# Nanobody side-chain swaps against a DUF3194 protein

The target is the DUF3194 domain-containing protein from a Candidatus Bathyarchaeota archaeon.

Target sequence: MIERPISSLTYGDLEKLCDIAEEAARRYIFSRVKREYVSDISISINLENRDFLNVDIEVEIELSPLCRKINAKDLAEGSVKASFEAIEKYLRKIRSAGISELTENGKLPKTGEIDE

Starting nanobody (numbered sequentially, not by an antibody scheme): QVQLVETGGGLVQPGGSLRLSCTASGFTFSSYSMNWVRQAPGKGLEWLSGIYYKSGYAYYADSVKGRFTISRDNAKNTLYLQMNSLQPDDTAVYFCAKSGKGGLVLGGIGGLDIWGQGTQVTVSS

Predicted complex (target, then binder):
């Protein structure tokens, strides 16, 4: 489970978490719709890190009127789920590596895998 | 005022199932992530699961993943925990708890600001 050492996250870790979450959301979206059907994507990630990590993610997607098979709200909700899953995997990996994983060459793997 | 009330606890045989409910009042339920936490006899609080208010993303402790399912019904201001394959080690008081901010709290229980009184679950062989 995600445990207490969350308070050891640095600014660089939080920045990486944002990148991981955004990448996962975009990958989810483009795995389900072609780029030419996406008019706009807005991804907002709010991380507060004190004694615990609070994560709030908002995704808004505008689809071309020509894309009638997919509900933009459902797509956005799925992308948020993908972002949280990626964050969870990252945090669990840091925890299993025993801490200052952020110092393991500073090159933590990006969220390249969505399912296992 | 602000209140969370758990129901659905009871005595169940090993391998059995229970569904807990948590009814909320006094705040806008749909605006907050919600959580389940338990306390076994003589042990500390163990966070079990949380559900994100915007997407319904559910997150689970390893100890219950695959056996427990968190869900919510915003129209009824109610949080649920479906517990399957119960074992004696699941015996505990189960609490419903509200995230203090709207987001999903990861890495502890410190961000949970309103707690219910708990409901007892006893799994007896």
């Amino acid at each position: 489970m995600i445990e207490r050492p969350i308070s050891s996250l640095t600014y660089g870790d939080l920045e990486k978490l944002c990148d991981i979450a955004e990448e996962a959301a975009r990958r989810y979206i483009f795995s389900r719709v072609k780029r030419e059907y996406v008019s706009d994507i807005s991804i907002s990630i709010n991380l507060e890190n004190r004694d615990f990590l609070n994560v709030d993610i908002e995704v808004e997607i505008e689809l071309s009127p020509l894309c009638r098979k997919i509900n933009a709200k459902d797509l956005a909700e799925g992308s948020v789920k993908a972002s949280f899953e990626a964050i969870e995997k990252y945090l669990r990996k840091i925890r299993s590596a025993g801490i200052s994983e952020l110092t393991e060459n500073g090159k933590l793997p990006k969220t390249g895998e969505i399912d296992e | 005022q602000v209140q969370l009330v758990e129901t659905g606890g009871g005595l169940v045989q090993p391998g059995g199932s229970l569904r807990l409910s948590c009814t909320a009042s006094g705040f806008t339920f749909s605006s907050y992530s919600m959580n389940w936490v338990r306390q076994a006899p003589g042990k500390g609080l163990e966070w079990l699961s949380g559900i994100y208010y915007k997407s319904g993303y559910a997150y689970y402790a390893d100890s219950v993943k695959g056996r427990f399912t968190i869900s919510r019904d915003n129209a009824k201001n109610t949080l649920y925990l479906q517990m399957n394959s119960l074992q004696p080690d699941d015996t505990a008081v189960y609490f419903c708890a509200k995230s203090g901010k709207g987001g999903l709290v990861l890495g502890g229980i410190g961000g949970l600001d309103i707690w219910g009184q708990g409901t007892q679950v006893t799994v007896s062989s």

All structures and effects of swaps described here are computed predictions, not measurements.

## Design 1: p.Gly103His

Binder Gly103, in CDR3, only grazes target Asn54, Val55 and Asp56. Histidine here is disfavored by the calculation. No reliable pose emerges, but a bulky side chain probably lacks room beside this target strand.

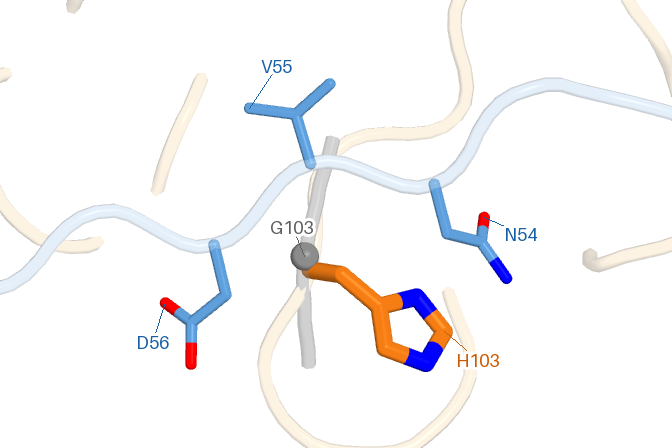
The p.Gly103His swap by target Asn54, Val55 and Asp56, with the old residue gray, the new one orange and target residues blue. Only one of the repeated predictions is pictured each time, with dashes for its possible hydrogen bonds; the text follows the consensus of the predictions, so the two can differ.

## Design 2: p.Tyr57Arg

In CDR2, binder Tyr57 rests against Lys81, Phe84 and Glu85 of a target helix and hydrogen-bonds to its Glu88. Arginine is computed to be strongly unfavorable. The complex cannot be placed with confidence; losing the ring against the helix is a plausible cause.

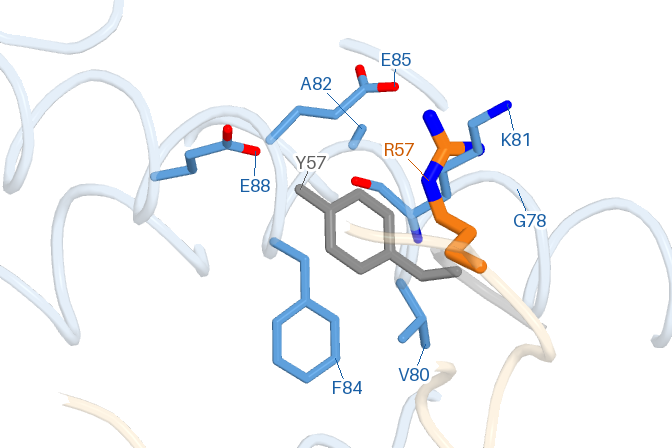
The p.Tyr57Arg variant laid onto the earlier pose, near target Lys81, Phe84, Glu85 and Glu88.

## Design 3: p.Tyr57Glu

The same helix-facing tyrosine becomes glutamate. The modelled interface deteriorates, leaving no trustworthy pose. Besides removing the ring, this swap would put a negative charge near target Glu85 and Glu88.

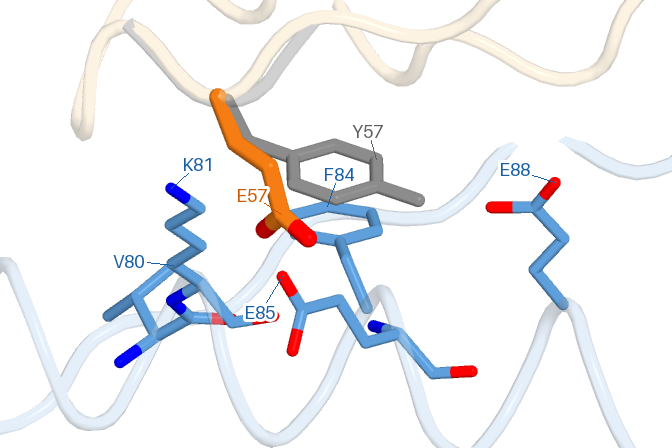
The p.Tyr57Glu swap with target Lys81, Phe84, Glu85 and Glu88.

## Design 4: p.Ser55Tyr

Binder Ser55, in CDR2, sits against target Glu77 and Val80. Tyrosine is computed to be about neutral and is not kept. It retains those contacts and adds a backbone hydrogen bond to target Lys81. Losses elsewhere may offset this: binder Tyr52 leaves target Val80, and binder Lys65 loses its salt bridge to target Glu88.

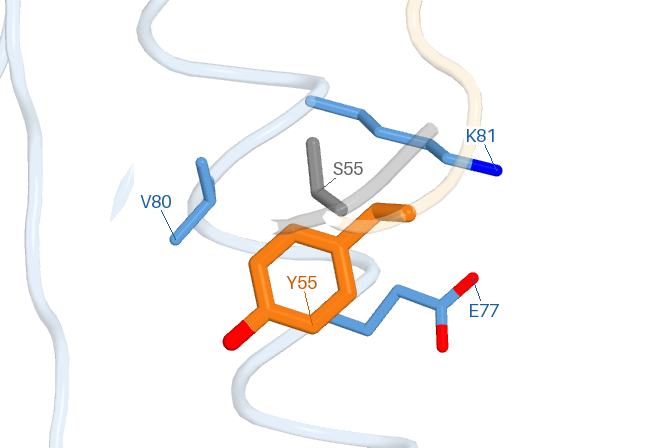
The p.Ser55Tyr swap beside target Glu77, Val80 and Lys81.

## Design 5: p.Gly108Tyr

Gly108 of the binder's CDR3 brushes target Ile2. The calculation disfavors tyrosine here. With the pose uncertain, one can only suggest that the loop needs glycine's small size or flexibility.

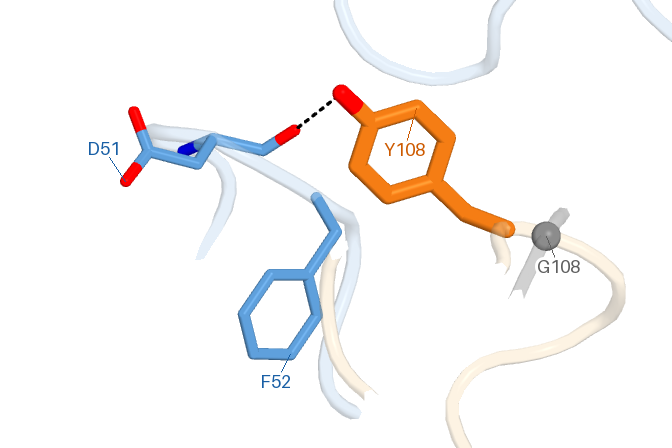
The p.Gly108Tyr swap near target Asp51 and Phe52.

## Design 6: p.Tyr57Lys

Lysine replaces the binder ring that lies across target Lys81, Phe84 and Glu85. The modelled interface deteriorates sharply, with no dependable pose. Both positive residues fare worse than glutamate despite the nearby target acids, so repulsion from target Lys81 may compound the loss of aromatic packing.

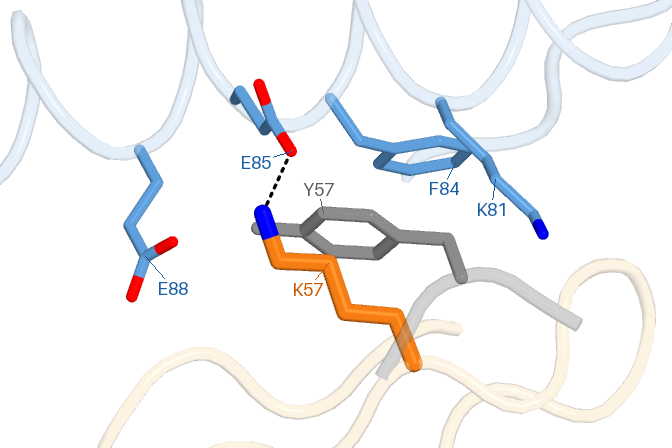
The p.Tyr57Lys swap with target Lys81, Phe84, Glu85 and Glu88.

## Design 7: p.Lys101His

Binder Lys101, in CDR3, forms a salt bridge with target Glu48 and also contacts target Asn54. Histidine is neither favored nor disfavored, so lysine stays. In a shifted pose, the histidine hydrogen-bonds to Glu48, apparently an adequate substitute for the charge pair.

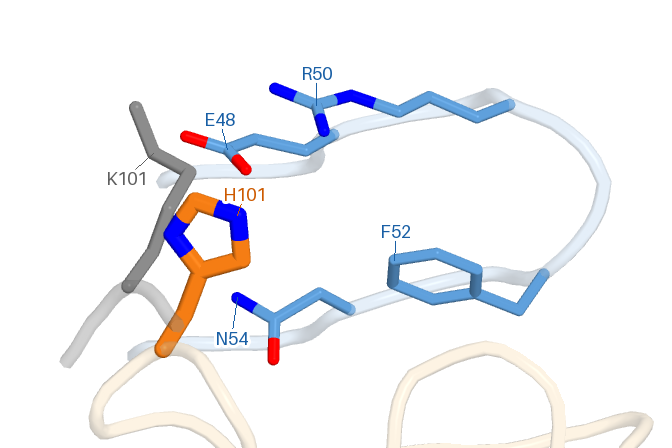
The p.Lys101His swap among target Glu48, Arg50, Phe52 and Asn54.

## Design 8: p.Val105Met

Binder Val105, in CDR3, leans on target Phe52. With methionine the modelled interface holds about level, and the starting design remains the current lead. The pose moves, the longer side chain also reaches target Asn54, and binder Gly103 gains a backbone hydrogen bond to that residue. However, binder Lys101 approaches the like-charged target Arg50, which may cancel any gain.

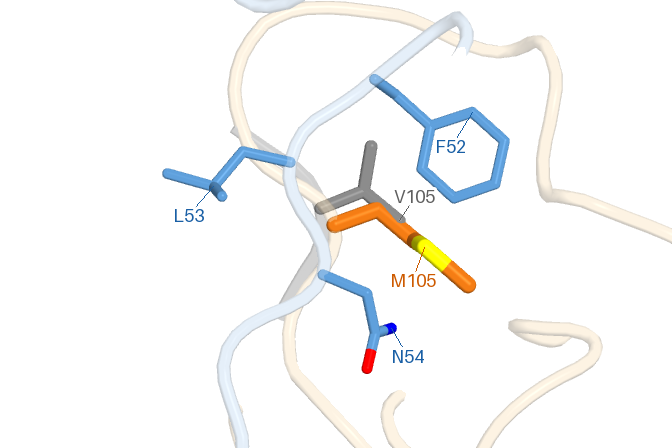
The p.Val105Met swap along target Phe52, Leu53 and Asn54.

## Design 9: p.Ser55Thr

This swap adds a methyl group to the binder serine touching target Glu77 and Val80. It is favored by the calculation and becomes the current lead. The pose adjusts, but threonine has the same partners, so the contacts offer no clear explanation. Its branched side chain might fit the helix more snugly or steady CDR2.

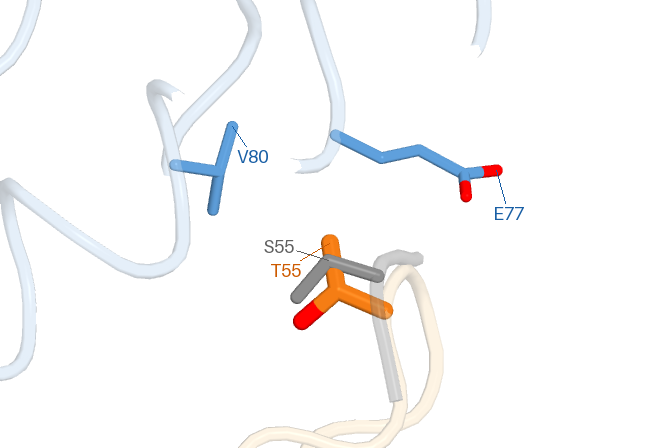
The p.Ser55Thr swap against target Glu77 and Val80.

## Design 10: p.Gly56Asp

Binder Gly56, in CDR2, has no consistent target contact. With aspartate the modelled interface improves, and the swap joins Thr55 in the current lead. The pose shifts and the new side chain forms a salt bridge with target Lys81. That pairing is not necessarily the cause, since replacing glycine may also restrain the loop.

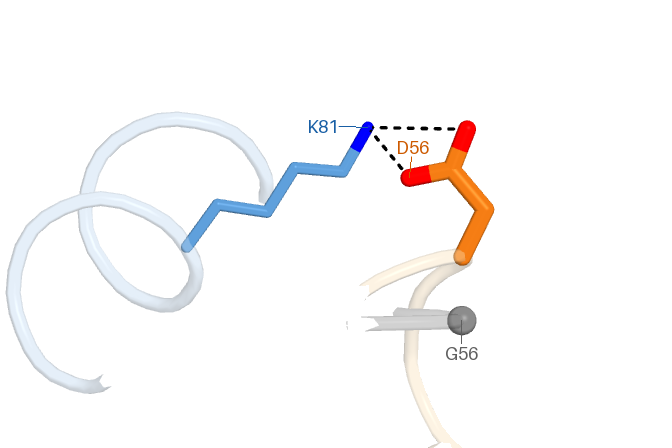
The p.Gly56Asp swap beside target Lys81.

## Design 11: p.Lys101Glu

Here the binder lysine paired with target Glu48 has its charge reversed. The calculation is largely indifferent, and the swap is not carried forward. Glutamate now sits near that target acid, but in the altered pose binder Tyr60 gains a backbone hydrogen bond to target Arg92, and binder Asp62 pairs with target Arg95. Either these compensate or the original salt bridge contributes little.

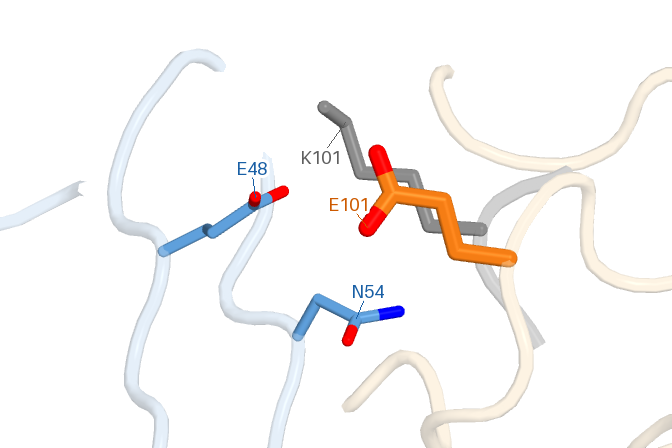
The p.Lys101Glu swap near target Glu48 and Asn54.

## Design 12: p.Gly110Phe

Binder Gly110, in CDR3, makes only glancing contact with target Phe52. Phenylalanine is computed to be unfavorable. The ring does settle against target Ile2 and Phe52, but the pose changes, suggesting that accommodating it costs more than the packing returns.

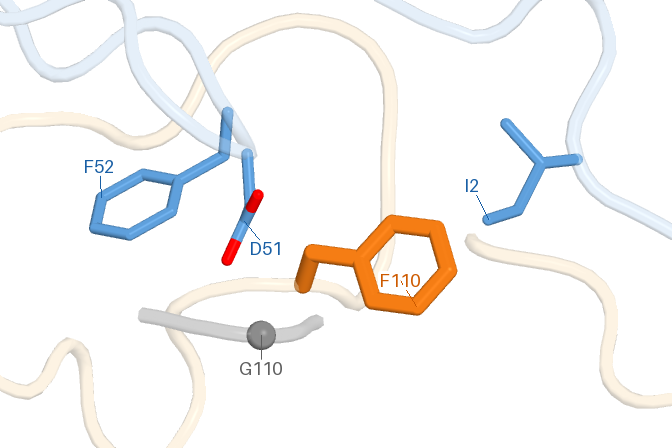
The p.Gly110Phe swap with target Ile2, Asp51 and Phe52.

## Design 13: p.Tyr57Asp

Aspartate replaces the binder tyrosine that spans target Lys81, Phe84 and Glu85 and hydrogen-bonds to Glu88. The calculation disfavors it. The short side chain reaches only Lys81. As the binder repositions, its Tyr59 meets target Phe84, while its Tyr52 loses packing against target Asp56. Neither charge seems able to replace the ring's broad coverage.

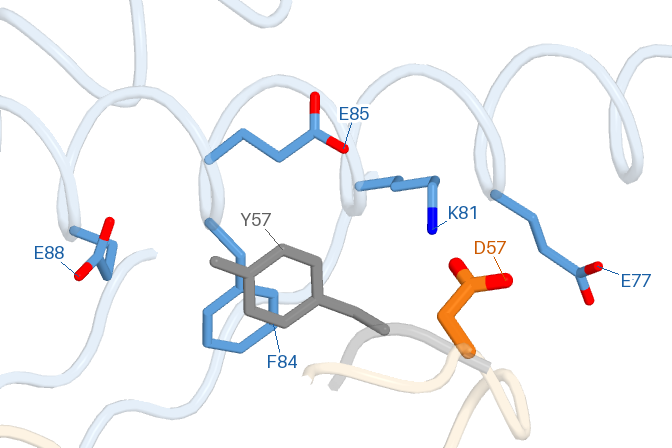
The p.Tyr57Asp swap facing target Lys81, Phe84, Glu85 and Glu88.

## Design 14: p.Leu104Trp

Binder Leu104, in CDR3, shares a main-chain hydrogen bond with target Val55 and rests its side chain on target Phe84. The modelled interface deteriorates with tryptophan. Both interactions survive, but the pose moves: binder Tyr52 loses packing against target Asp56, although binder Tyr60 gains a backbone hydrogen bond to target Arg92. The indole is probably a poorer fit than compact leucine.

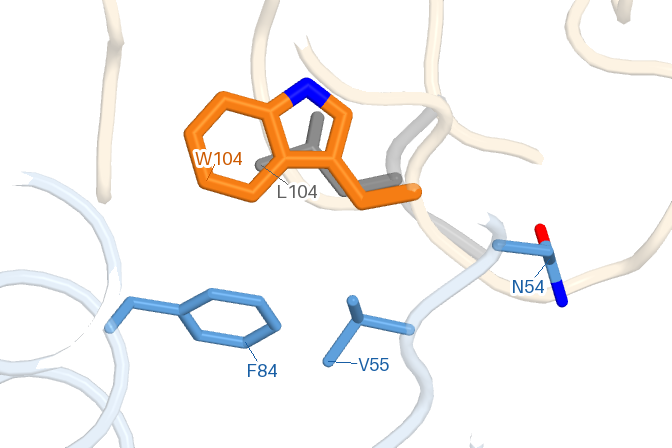
The p.Leu104Trp swap by target Asn54, Val55 and Phe84.

## Design 15: p.Ser99Thr

Binder Ser99, early in CDR3, lies just within reach of target Asn54. Threonine is computed to be favorable and enters the current lead. Its own contact remains marginal, but binder Tyr60 gains a backbone hydrogen bond to target Arg92, and binder Leu106 now meets target Phe84. The benefit looks indirect, perhaps through the shape of CDR3.

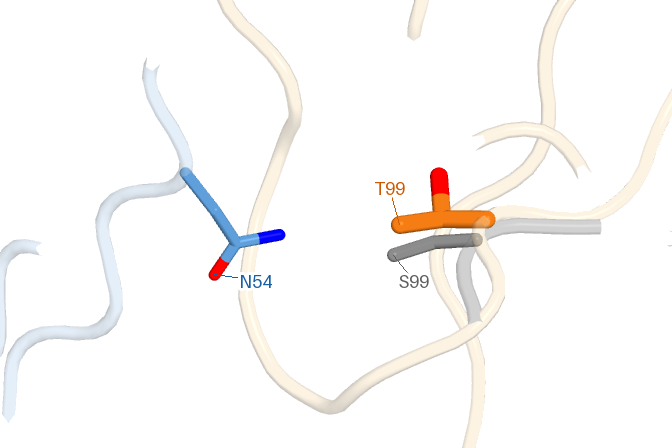
The p.Ser99Thr swap near target Asn54.

## Design 16: p.Leu104Met

Methionine takes the place of the binder leucine contacting target Val55 and Phe84. This design is disfavored by the calculation. The main-chain bond and Phe84 contact persist, but binder Leu106 loses its own contact with Phe84. Taken with tryptophan, this suggests that leucine's shape matters beyond simple hydrophobicity.

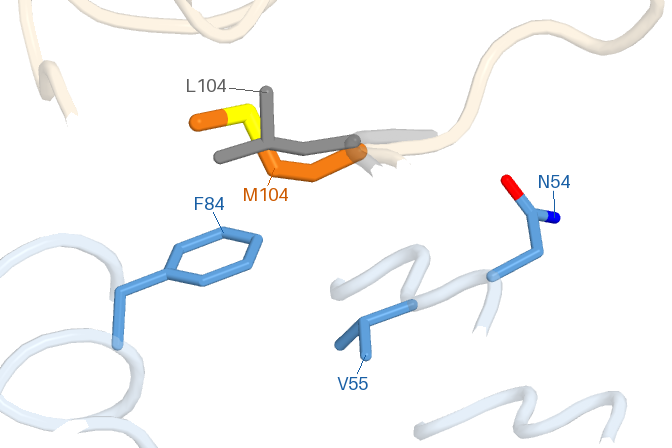
The p.Leu104Met swap by target Asn54, Val55 and Phe84.

## Design 17: p.Leu106Ile

Binder Leu106, in CDR3, hydrogen-bonds backbone to backbone with target Leu53 and nestles against target Val55, Phe84 and Leu91. The modelled interface improves with isoleucine, making this the current lead. The backbone bond remains, though the side-chain packing drops away. Elsewhere, binder Tyr59 gains contact with target Leu91, and binder Lys65 with target Arg92. Isoleucine's preference for strand conformations may help, but the local contacts do not explain the gain.

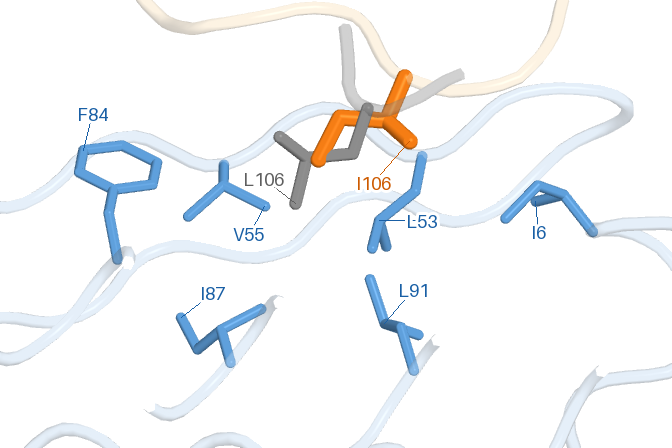
The p.Leu106Ile swap among target Ile6, Leu53, Val55, Phe84, Ile87 and Leu91.

## Design 18: p.Asp56Asn

Binder Asp56, salt-bridged to target Lys81, becomes its uncharged counterpart. The swap is computed to be roughly neutral, so aspartate stays. Asparagine makes no lasting target contact, which suggests that the earlier gain here owes more to replacing glycine than to the charge.

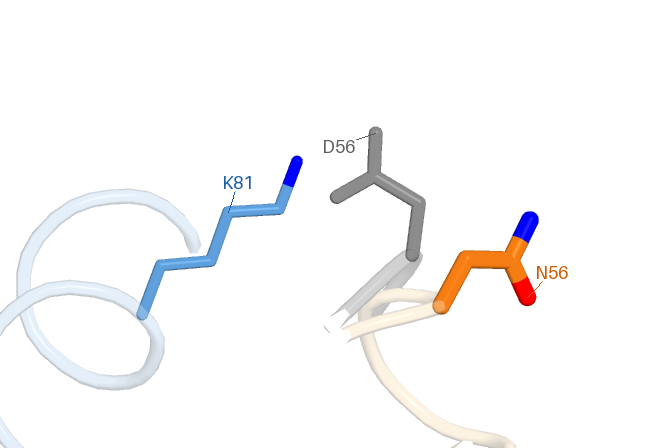
The p.Asp56Asn swap beside target Lys81.

## The best design and what this target wants

Design 17 is the best overall. It carries p.Ser55Thr, p.Gly56Asp, p.Ser99Thr and p.Leu106Ile, is strongly favored over the start by the calculation, and has a confidently predicted interface.

Final sequence: QVQLVETGGGLVQPGGSLRLSCTASGFTFSSYSMNWVRQAPGKGLEWLSGIYYKTDYAYYADSVKGRFTISRDNAKNTLYLQMNSLQPDDTAVYFCAKTGKGGLVIGGIGGLDIWGQGTQVTVSS

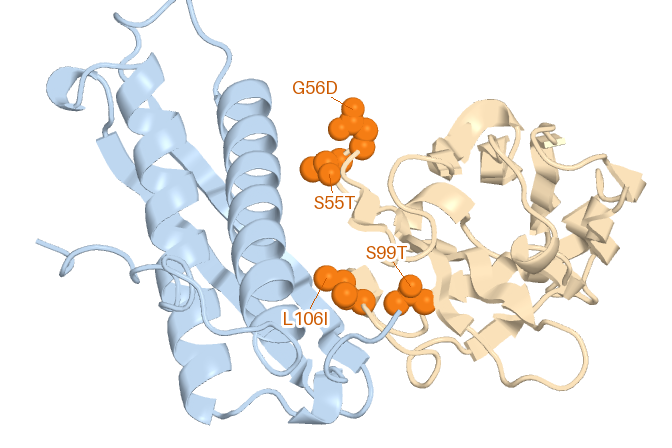
The final complex, with the target pale blue, the binder pale orange and side chains that differ from the start as orange spheres.

The predictions favor a binder that engages both the target strand from Phe52 to Glu58 and the helix around Phe84. Along the strand, binder Leu104 and Ile106 pair their backbones with target Val55 and Leu53, while binder Val105 covers target Phe52. Binder Tyr52 hydrogen-bonds to target Asp56, and binder Lys54 pairs with target Asp56 and Glu58, though neither position is varied here.

On the helix, the predictions favor tyrosine at binder position 57, with its ring on target Phe84 and a hydrogen bond to target Glu88. Binder Tyr59, Tyr60, Asp62 and Lys65 extend this patch to target Arg92.

Among the binder residues tried, compact branched ones are preferred: threonine at 55 and 99, leucine at 104 and isoleucine at 106. Position 56 accepts aspartate or asparagine, and 101 tolerates either charge. The predictions argue against charged residues at 57, tryptophan or methionine at 104, and bulky rings in place of glycines 103, 108 and 110.